# Designing a minibinder for a carboxymuconolactone decarboxylase-like protein

A binder at this site has to cover methionine and phenylalanine side chains while accommodating nearby lysines, amides and exposed backbone. Burying the greasy groups can pay, but polar groups buried with them need new partners. The target was a carboxymuconolactone decarboxylase-like domain-containing protein from the Bacteroidota/Chlorobiota group. All structures and outcomes here were computed, and none was tested by experiment.

Target sequence: MTQFKLHTLESAPEGSKEILEAALKQNGFVPNLYGIMAESPEVLKAYTQMNQLFNETSLSPVEKNIVWLTVSYHNSCHYCMAIHSMAAKMFKVPEVMIEALRNNKPLNDAKLEALRKFTALLVEKRGWASDDEVQEFLEAGFSQKNVLEIIVGIGQKIISNYVNHLAHTPLDKQIEAFKWEARS

Starting binder: GQFKEAFVAFAKGFIEQAADEGNPEMAEALRRFVRDFLREHGDNDDYDPEEVLQDFLALHRRLLQ

Co-folded model of the target and the binder:
């Protein structure tokens, strides 16, 4: 039993209702993650604003999905792996790439593989990449701007990964088919 | 292929939720949308995935009123 209330639009604190209403309108449902975060309007606002800003970065849609899935894999977040697997499968990320990301396997494209490796490195080392590791990433075709943008994506996912760990956030019916379980 | 399978799985979540919440008319309307989509496009890709998703969500929003 979770110690965290899964809010509905009706039960949510007043400060969270506008954001939940927007999510319902945009997504067709209120993600269970948002229902958990809604207990604190400031947390829900921080998360949704960070998600918006990460989406506005110069990373391509495929690159953004690599970041989300890589961070969530390395933090073992079942909820975020499911929801980002669903999104990736619906919007032009190749199936072979999604399967590689779900299993922590190298990608076939060298530039995208550099992104996966660097993102994983930042998560595992808590940001302590060496100068050589950063240089290798830049030489793969990314910019210093992209390094900063990846860090925003990591921050976004740490918030959701940690909330989901503590709250045991159940999968929404809309994402159950995309279930992922961490390997031991 | 990949979009169709993912969209059907995603849409089934809405259909199941409607049924569980005691709204069989919504469940049937959403099921009909999916069935019509698969009948028209099961063996072709002559559609825009984003438009299909937006049309489905718009139907769902209309039925929530």
């Amino acid at each position: 039993m979770t110690q965290f209330k899964l809010h509905t639009l009706e039960s949510a604190p007043e400060g969270s209702k506008e954001i939940l209403e927007a999510a319902l309108k945009q997504n067709g449902f209120v993600p269970n993650l948002y229902g958990i975060m809604a207990e604190s309007p400031e947390v829900l606002k921080a998360y949704t604003q960070m998600n918006q800003l990460f989406n506005e970065t110069s990373l391509s849609p495929v690159e953004k999905n690599i970041v989300w899935l890589t961070v969530s894999y390395h933090n073992s977040c079942h909820y975020c792996m499911a929801i980002h697997s669903m999104a990736a499968k619906m919007f032009k990320v190749p199936e072979v790439m999604i399967e590689a990301l779900r299993n922590n396997k190298p990608l076939n494209d060298a530039k995208l593989e550099a992104l996966r490796k660097f993102t994983a490195l930042l998560v595992e080392k808590r940001g302590w990449a060496s100068d050589d590791e950063v240089q290798e990433f830049l030489e793969a075709g990314f910019s210093q701007k992209n390094v900063l943008e990846i860090i925003v994506g990591i921050g976004q996912k740490i918030i959701s990964n940690y909330v989901n760990h503590l709250a045991h956030t159940p999968l929404d019916k809309q994402i159950e088919a995309f279930k992922w379980e961490a390997r031991s | 292929g990949q979009f169709k399978e993912a969209f059907v799985a995603f849409a089934k979540g809405f259909i199941e939720q409607a049924a569980d919440e005691g709204n069989p008319e919504m469940a049937e309307a959403l099921r009909r949308f999916v069935r019509d989509f698969l009948r028209e496009h099961g063996d072709n890709d002559d559609y825009d995935p984003e438009e299909v998703l937006q049309d489905f969500l718009a139907l769902h929003r209309r039925l929530l009123q």

The 65-residue binder faced the target with helices 1 and 3. Each candidate was made from, and compared with, the baseline, meaning the best design up to that point.

## The helix 1 face and its helix 3 neighbors

Phe10Pro, in helix 1, was heavily disfavored by the calculation. The binder's phenylalanine had nestled among the target's Phe29, Met86, Met90 and Gln174, and with proline the binder could not be placed reliably. Proline probably both emptied this largely nonpolar patch and strained the helix.

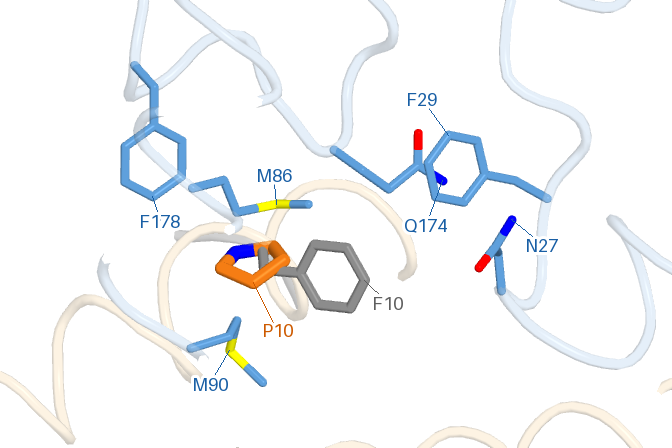
Phe10Pro near the target's Phe29, Met86, Met90 and Gln174, with the old side chain gray, the new one orange and target residues blue. These views use one predicted model apiece and draw its polar contacts as dashes; the text follows the consensus of the predictions, so the two can differ.

Phe14Met and Glu16Asp in helix 1, with Leu64Pro in helix 3, outperformed in silico and became the baseline. Methionine kept the ring's contacts with the target's Gly28 and Gln174 but not Phe29. Glu16 had sat near the target's like-charged Glu176, whereas the shorter aspartate grazed Lys173. Proline lost a faint touch on the target's Leu24. Relief of repulsion may have helped, though it was not isolated.

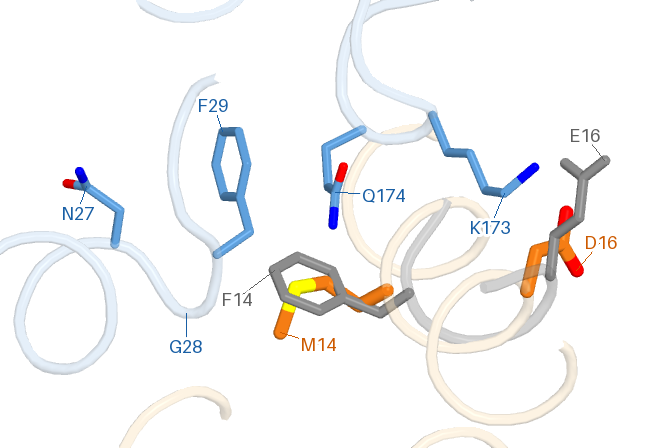
Phe14Met and Glu16Asp beside the target's Gly28, Phe29, Lys173 and Gln174.

With Gln2Leu and Gln17Asp in helix 1 and Arg61Asp in helix 3, predicted affinity fell sharply. Leucine could not reproduce Gln2's hydrogen bonds to the target backbone at Lys89, Val93 and Glu95, and Asp61 lacked arginine's bond to the backbone of Lys25. Asp17 still bonded to the target's Gln174 and added a salt bridge to Lys173, which apparently could not compensate.

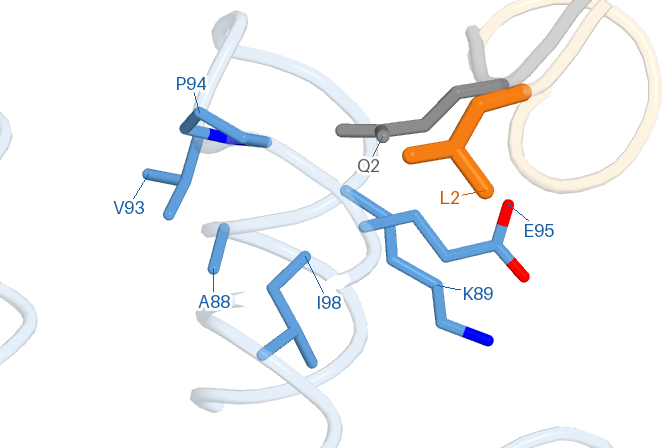
Gln2Leu beside the target's Lys89, Val93 and Glu95.

Phe3Tyr, Ala9Tyr and Asp16Lys, all in helix 1, were far inferior by the score. Yet contacts grew: Tyr3 reached the target's Lys92 as well as Met90, and Tyr9 reached Ala177 as well as Phe178. Lys16 leaned against the target's Lys173, so repulsion or the added bulk may have been costly.

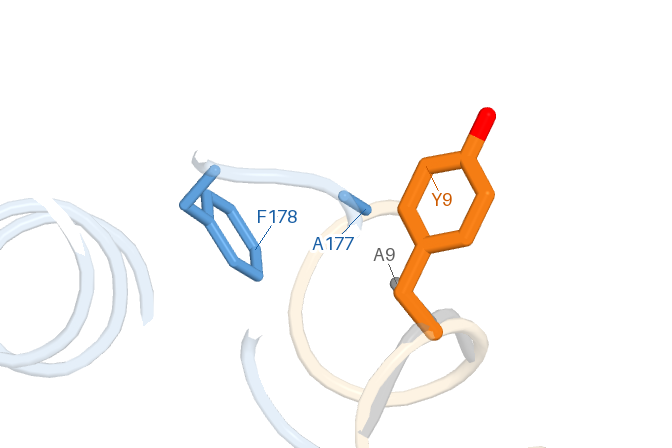
Ala9Tyr beside the target's Ala177 and Phe178.

## Helix 1 opposite the target's C-terminal loop

Asp20Glu left the ranking essentially unchanged and was not kept. Either acid formed a salt bridge with the target's Lys173, whose flexible side chain presumably accommodated both lengths.

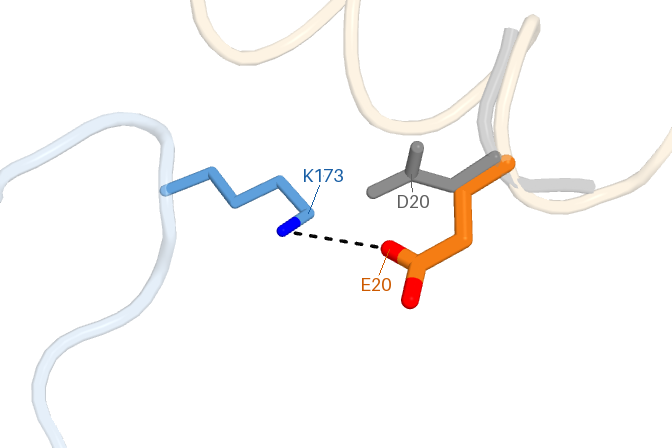
Asp20Glu beside the target's Lys173.

Ala9Pro also scored about level, so the baseline stood. Contact at this position shifted from the target's Phe178 to Ala177, and the binder's Glu5 gained a salt bridge to the target's Lys89. That gain may have offset proline's usual cost in a helix.

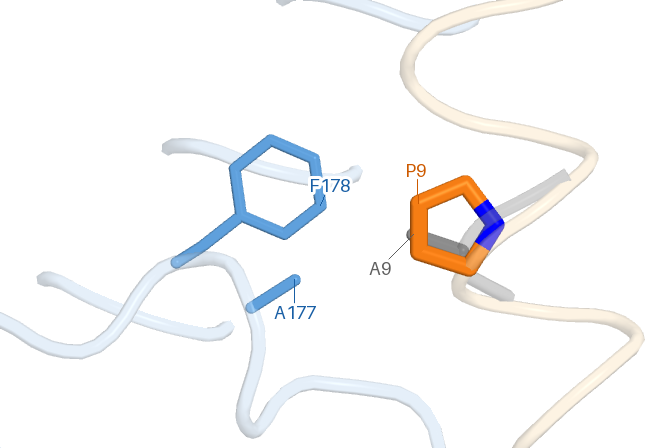
Ala9Pro beside the target's Ala177 and Phe178.

The pair Ala6Val and Ala9Gly ranked much worse. Valine met the same target residues as alanine (Lys89, Met90 and Phe178), while glycine lost Phe178 and only brushed Gln174. Both replacements suit helices less well than alanine, which may have compounded the lost contact.

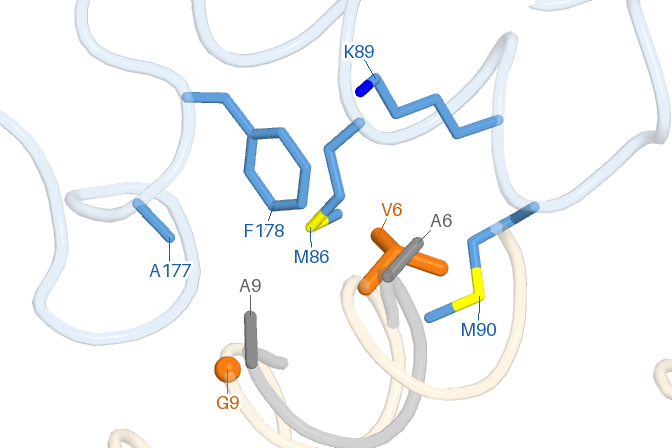
Ala6Val and Ala9Gly near the target's Lys89, Met90 and Phe178.

## Around the target's Leu24–Phe29 stretch and Met90

Glu5Asp and Met14Ala in helix 1, with Glu25Arg in helix 2, underperformed in silico. Binder positions 5 and 25 had no persistent partner before or after. Alanine lost methionine's contact with the target's Gly28 and scarcely reached Gln174. This was a plausible cost, even though the binder's His60 gained a hydrogen bond to the Gly28 backbone.

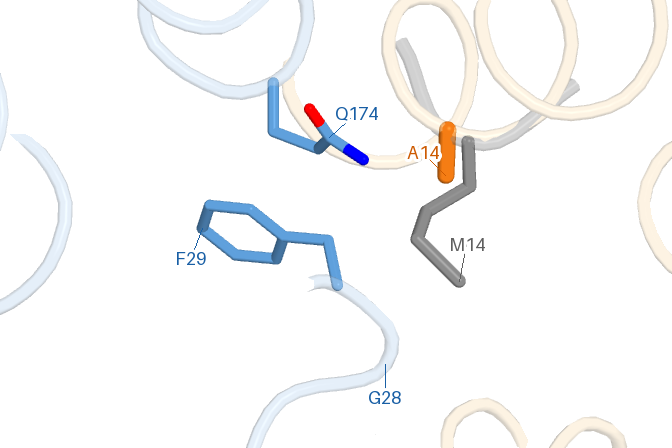
Met14Ala near the target's Gly28, Phe29 and Gln174.

Pro64Leu, restoring the original residue at the end of helix 3, was superior by the score and was carried forward. Proline had made no lasting contact, whereas leucine rested against the target's Leu24. The binder's His60 joined it there, while Leu57 loosened from the target's Asn27. Nonpolar contact and a better-formed helix probably both helped, and the earlier trio had likely succeeded despite its proline.

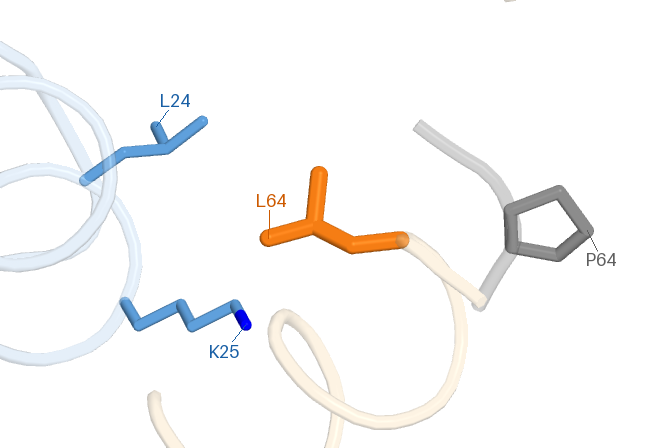
Pro64Leu beside the target's Leu24 and Lys25, with the old binder laid onto the new pose.

Predicted affinity dropped steeply with Phe7Lys in helix 1. The ring had lain against the target's Met90, and with lysine no dependable complex emerged. A charge probably suited this greasy spot poorly, and the ring may also have supported the binder's own core.

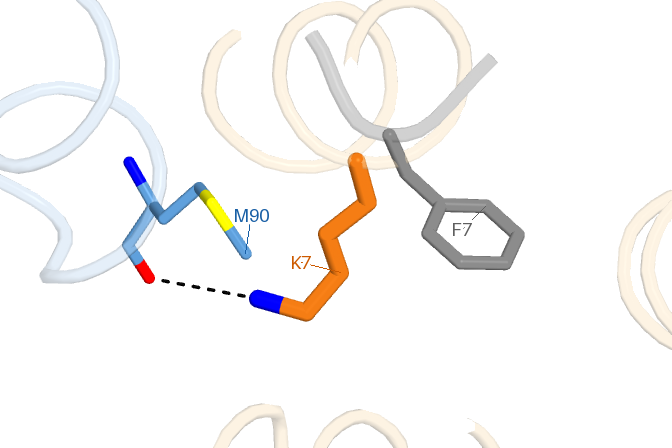
Phe7Lys beside the target's Met90.

## Helix 2 and the target-facing helices

The calculation was indifferent to Glu25Lys in helix 2, and it was set aside. Neither side chain engaged the target consistently, which fits a charge reversal having so little effect.

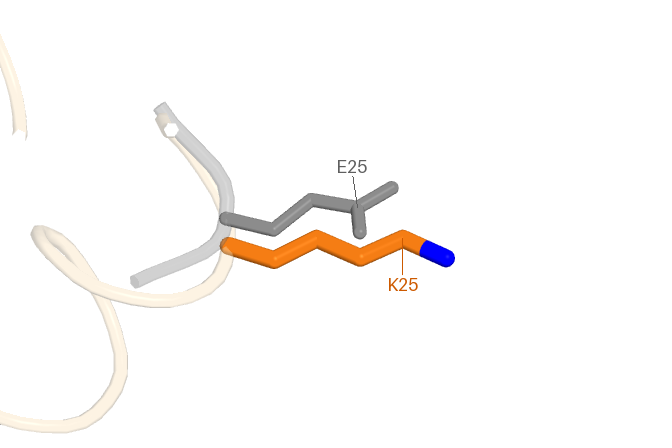
Glu25Lys, with no target residue close enough to be drawn.

Leu57Ile and Arg61Lys, both in helix 3, were disfavored by the calculation. Isoleucine settled against the target's Asn27, which leucine had only skimmed. Lysine stayed beside the target's Lys25 but lost arginine's hydrogen bond to its backbone, suggesting that positive charge alone was not enough at position 61.

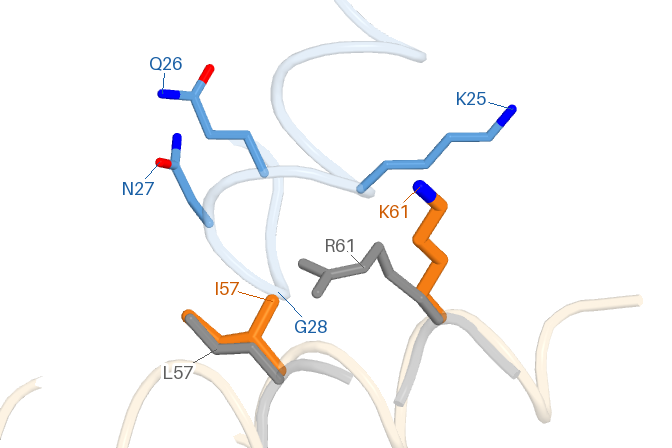
Leu57Ile and Arg61Lys beside the target's Lys25, Gln26, Asn27 and Gly28.

Phe3Leu and Gln17Thr, in helix 1, ranked worse. Threonine preserved the hydrogen bond to the target's Gln174, but leucine lost the ring's contact with Met90 and only grazed Lys89. The binder's neighboring Gln2 also lost its bonds to the target backbone, so Phe3 may have helped hold the start of the helix in place.

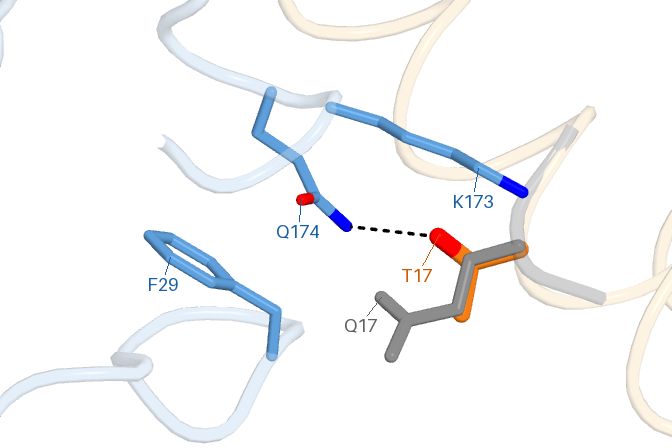
Gln17Thr near the target's Phe29, Lys173 and Gln174.

Ala6Lys in helix 1 and Arg61Asp in helix 3 underperformed severely in silico. Alanine had sat against the target's Phe178, and arginine had bonded to the Lys25 backbone. No trustworthy pose remained to separate the two effects, though lysine may have been too long, and too near the target's Lys89.

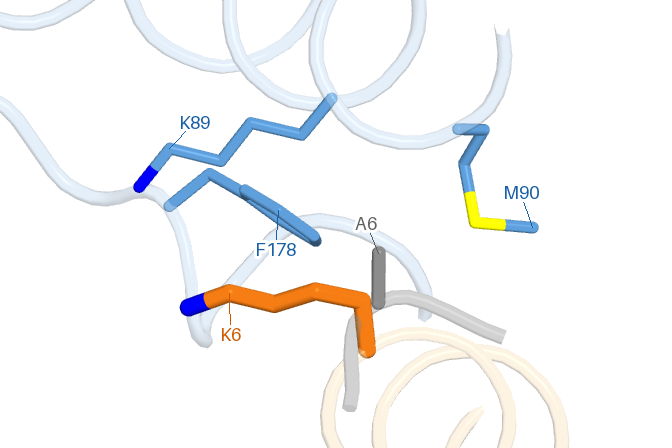
Ala6Lys near the target's Lys89, Met90 and Phe178.

## Binder positions 2, 10 and 14 and their surroundings

Gln2Met and Met14Asn in helix 1, with His60Gln in helix 3, were inferior by the score. Asn14 formed hydrogen bonds to the target's Gln174 and the Gly28 backbone. Gln60 also bonded to Gly28 but gave up histidine's contact with the target's Leu24. Met2, like leucine earlier, kept nonpolar contact with the target's Lys89 and Glu95 but lacked glutamine's backbone bonds. The new polar contacts seemingly did not repay these losses.

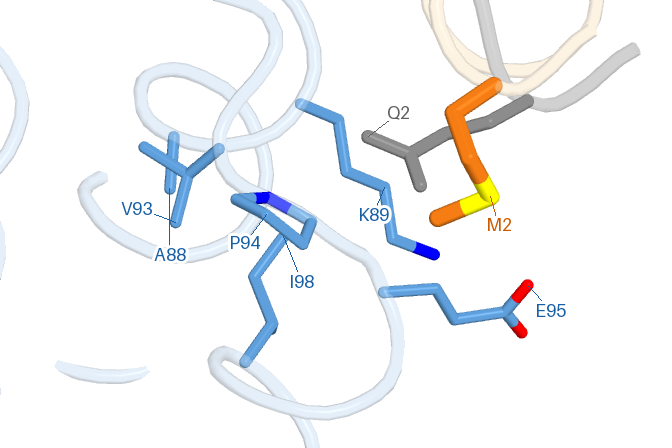
Gln2Met beside the target's Lys89, Val93 and Glu95.

Phe10Leu and Met14Phe in helix 1, with Gln65Arg at the tail, were strongly disfavored by the calculation. Of Phe10's target partners, leucine retained only Gln174, losing Phe29, Met86 and Met90. Phe14 regained Phe29, position 65 stayed uninvolved, and the binder's His60 and Leu64 left the target's Leu24. A ring at position 14 apparently could not stand in for one at position 10.

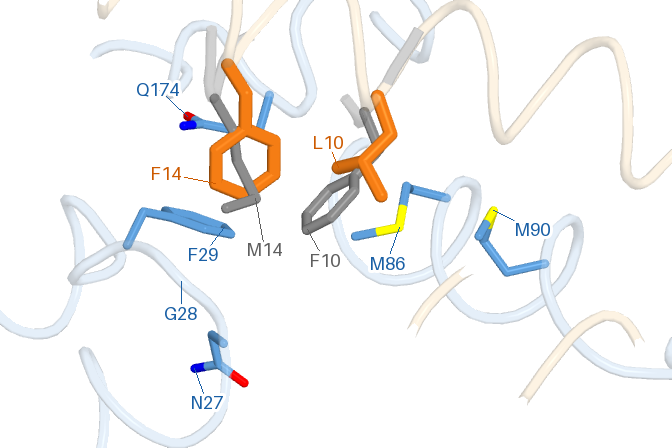
Phe10Leu and Met14Phe near the target's Phe29, Met86, Met90 and Gln174.

For Ala6Gln and Phe10Val in helix 1, with Leu57Ser in helix 3, predicted affinity plunged. The edits enlarged a small residue facing the target's Phe178, removed the ring facing Met86 and Met90, and made a leucine near Asn27 polar. The resulting pose was too uncertain to assign blame, but the result matched the other Phe10 replacements.

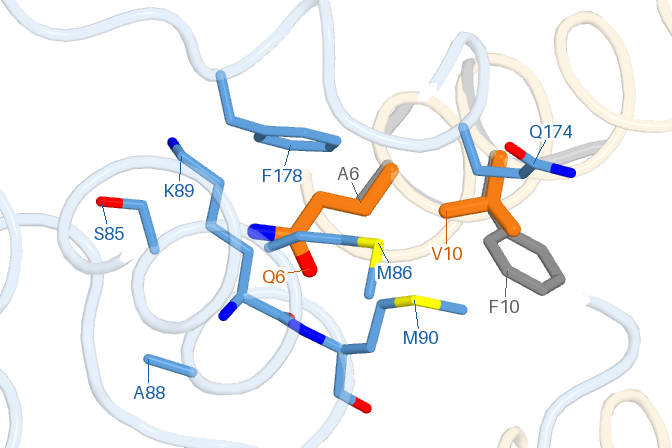
Phe10Val and Ala6Gln near the target's Met86, Lys89, Met90 and Phe178, with the variant laid onto the earlier design's pose.

Gly1Ser at the N-terminus and Met14Val in helix 1 ranked better and became the baseline. Position 1 had no stable contact either way, and valine kept methionine's contact with the target's Gln174 while losing Gly28. The contacts do not explain the gain, and neither edit was tried alone.

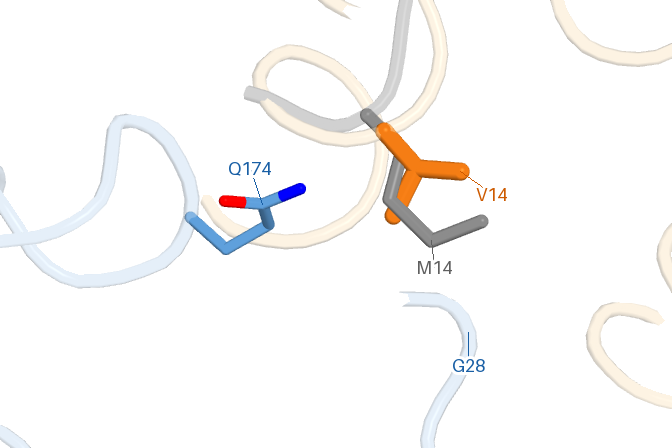
Met14Val near the target's Gly28 and Gln174.

## What this target wants from a binder

That last baseline was the best design overall. It differed from the start by Gly1Ser, Phe14Val and Glu16Asp, ranked far better, and had a confidently predicted interface.

Final binder: SQFKEAFVAFAKGVIDQAADEGNPEMAEALRRFVRDFLREHGDNDDYDPEEVLQDFLALHRRLLQ

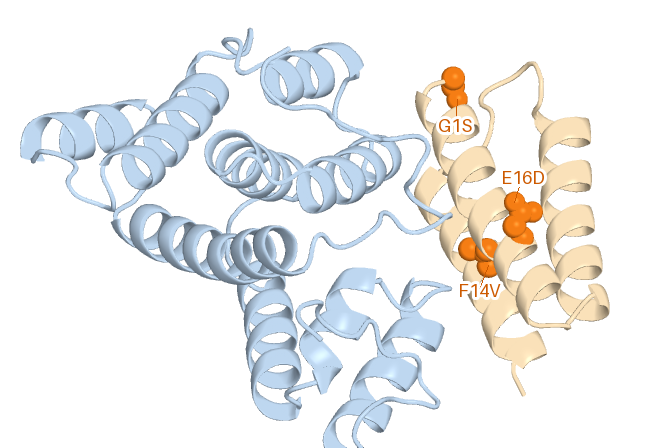
The final complex, with the target pale blue, the binder pale orange and side chains that differ from the start as orange spheres.

The predictions favored an aromatic center, with the binder's Phe10 against the target's Phe29, Met86 and Met90, and the binder's Phe7 also retained. Leucine at binder position 64, against the target's Leu24, gave the only gain traced to a single edit.

Evidence from combined edits was less certain. It favored Phe3 beside the target's Met90, small residues at binder positions 6 and 9 facing Phe178, and a moderate-sized nonpolar residue at 14 beside Gln174. It also favored the binder's Gln2 and Arg61 as hydrogen-bond partners for the target backbone. In the final model, the binder's Gln17 bonded to the target's Gln174 and its Asp20 paired with Lys173, a role glutamate filled about equally well.

The predictions argued against replacing Phe10, putting a charge at position 7 or leaving proline at 64. More tentatively, they argued against bulk at 6 and 9, and against trading hydrogen bonds to the target backbone for contacts elsewhere.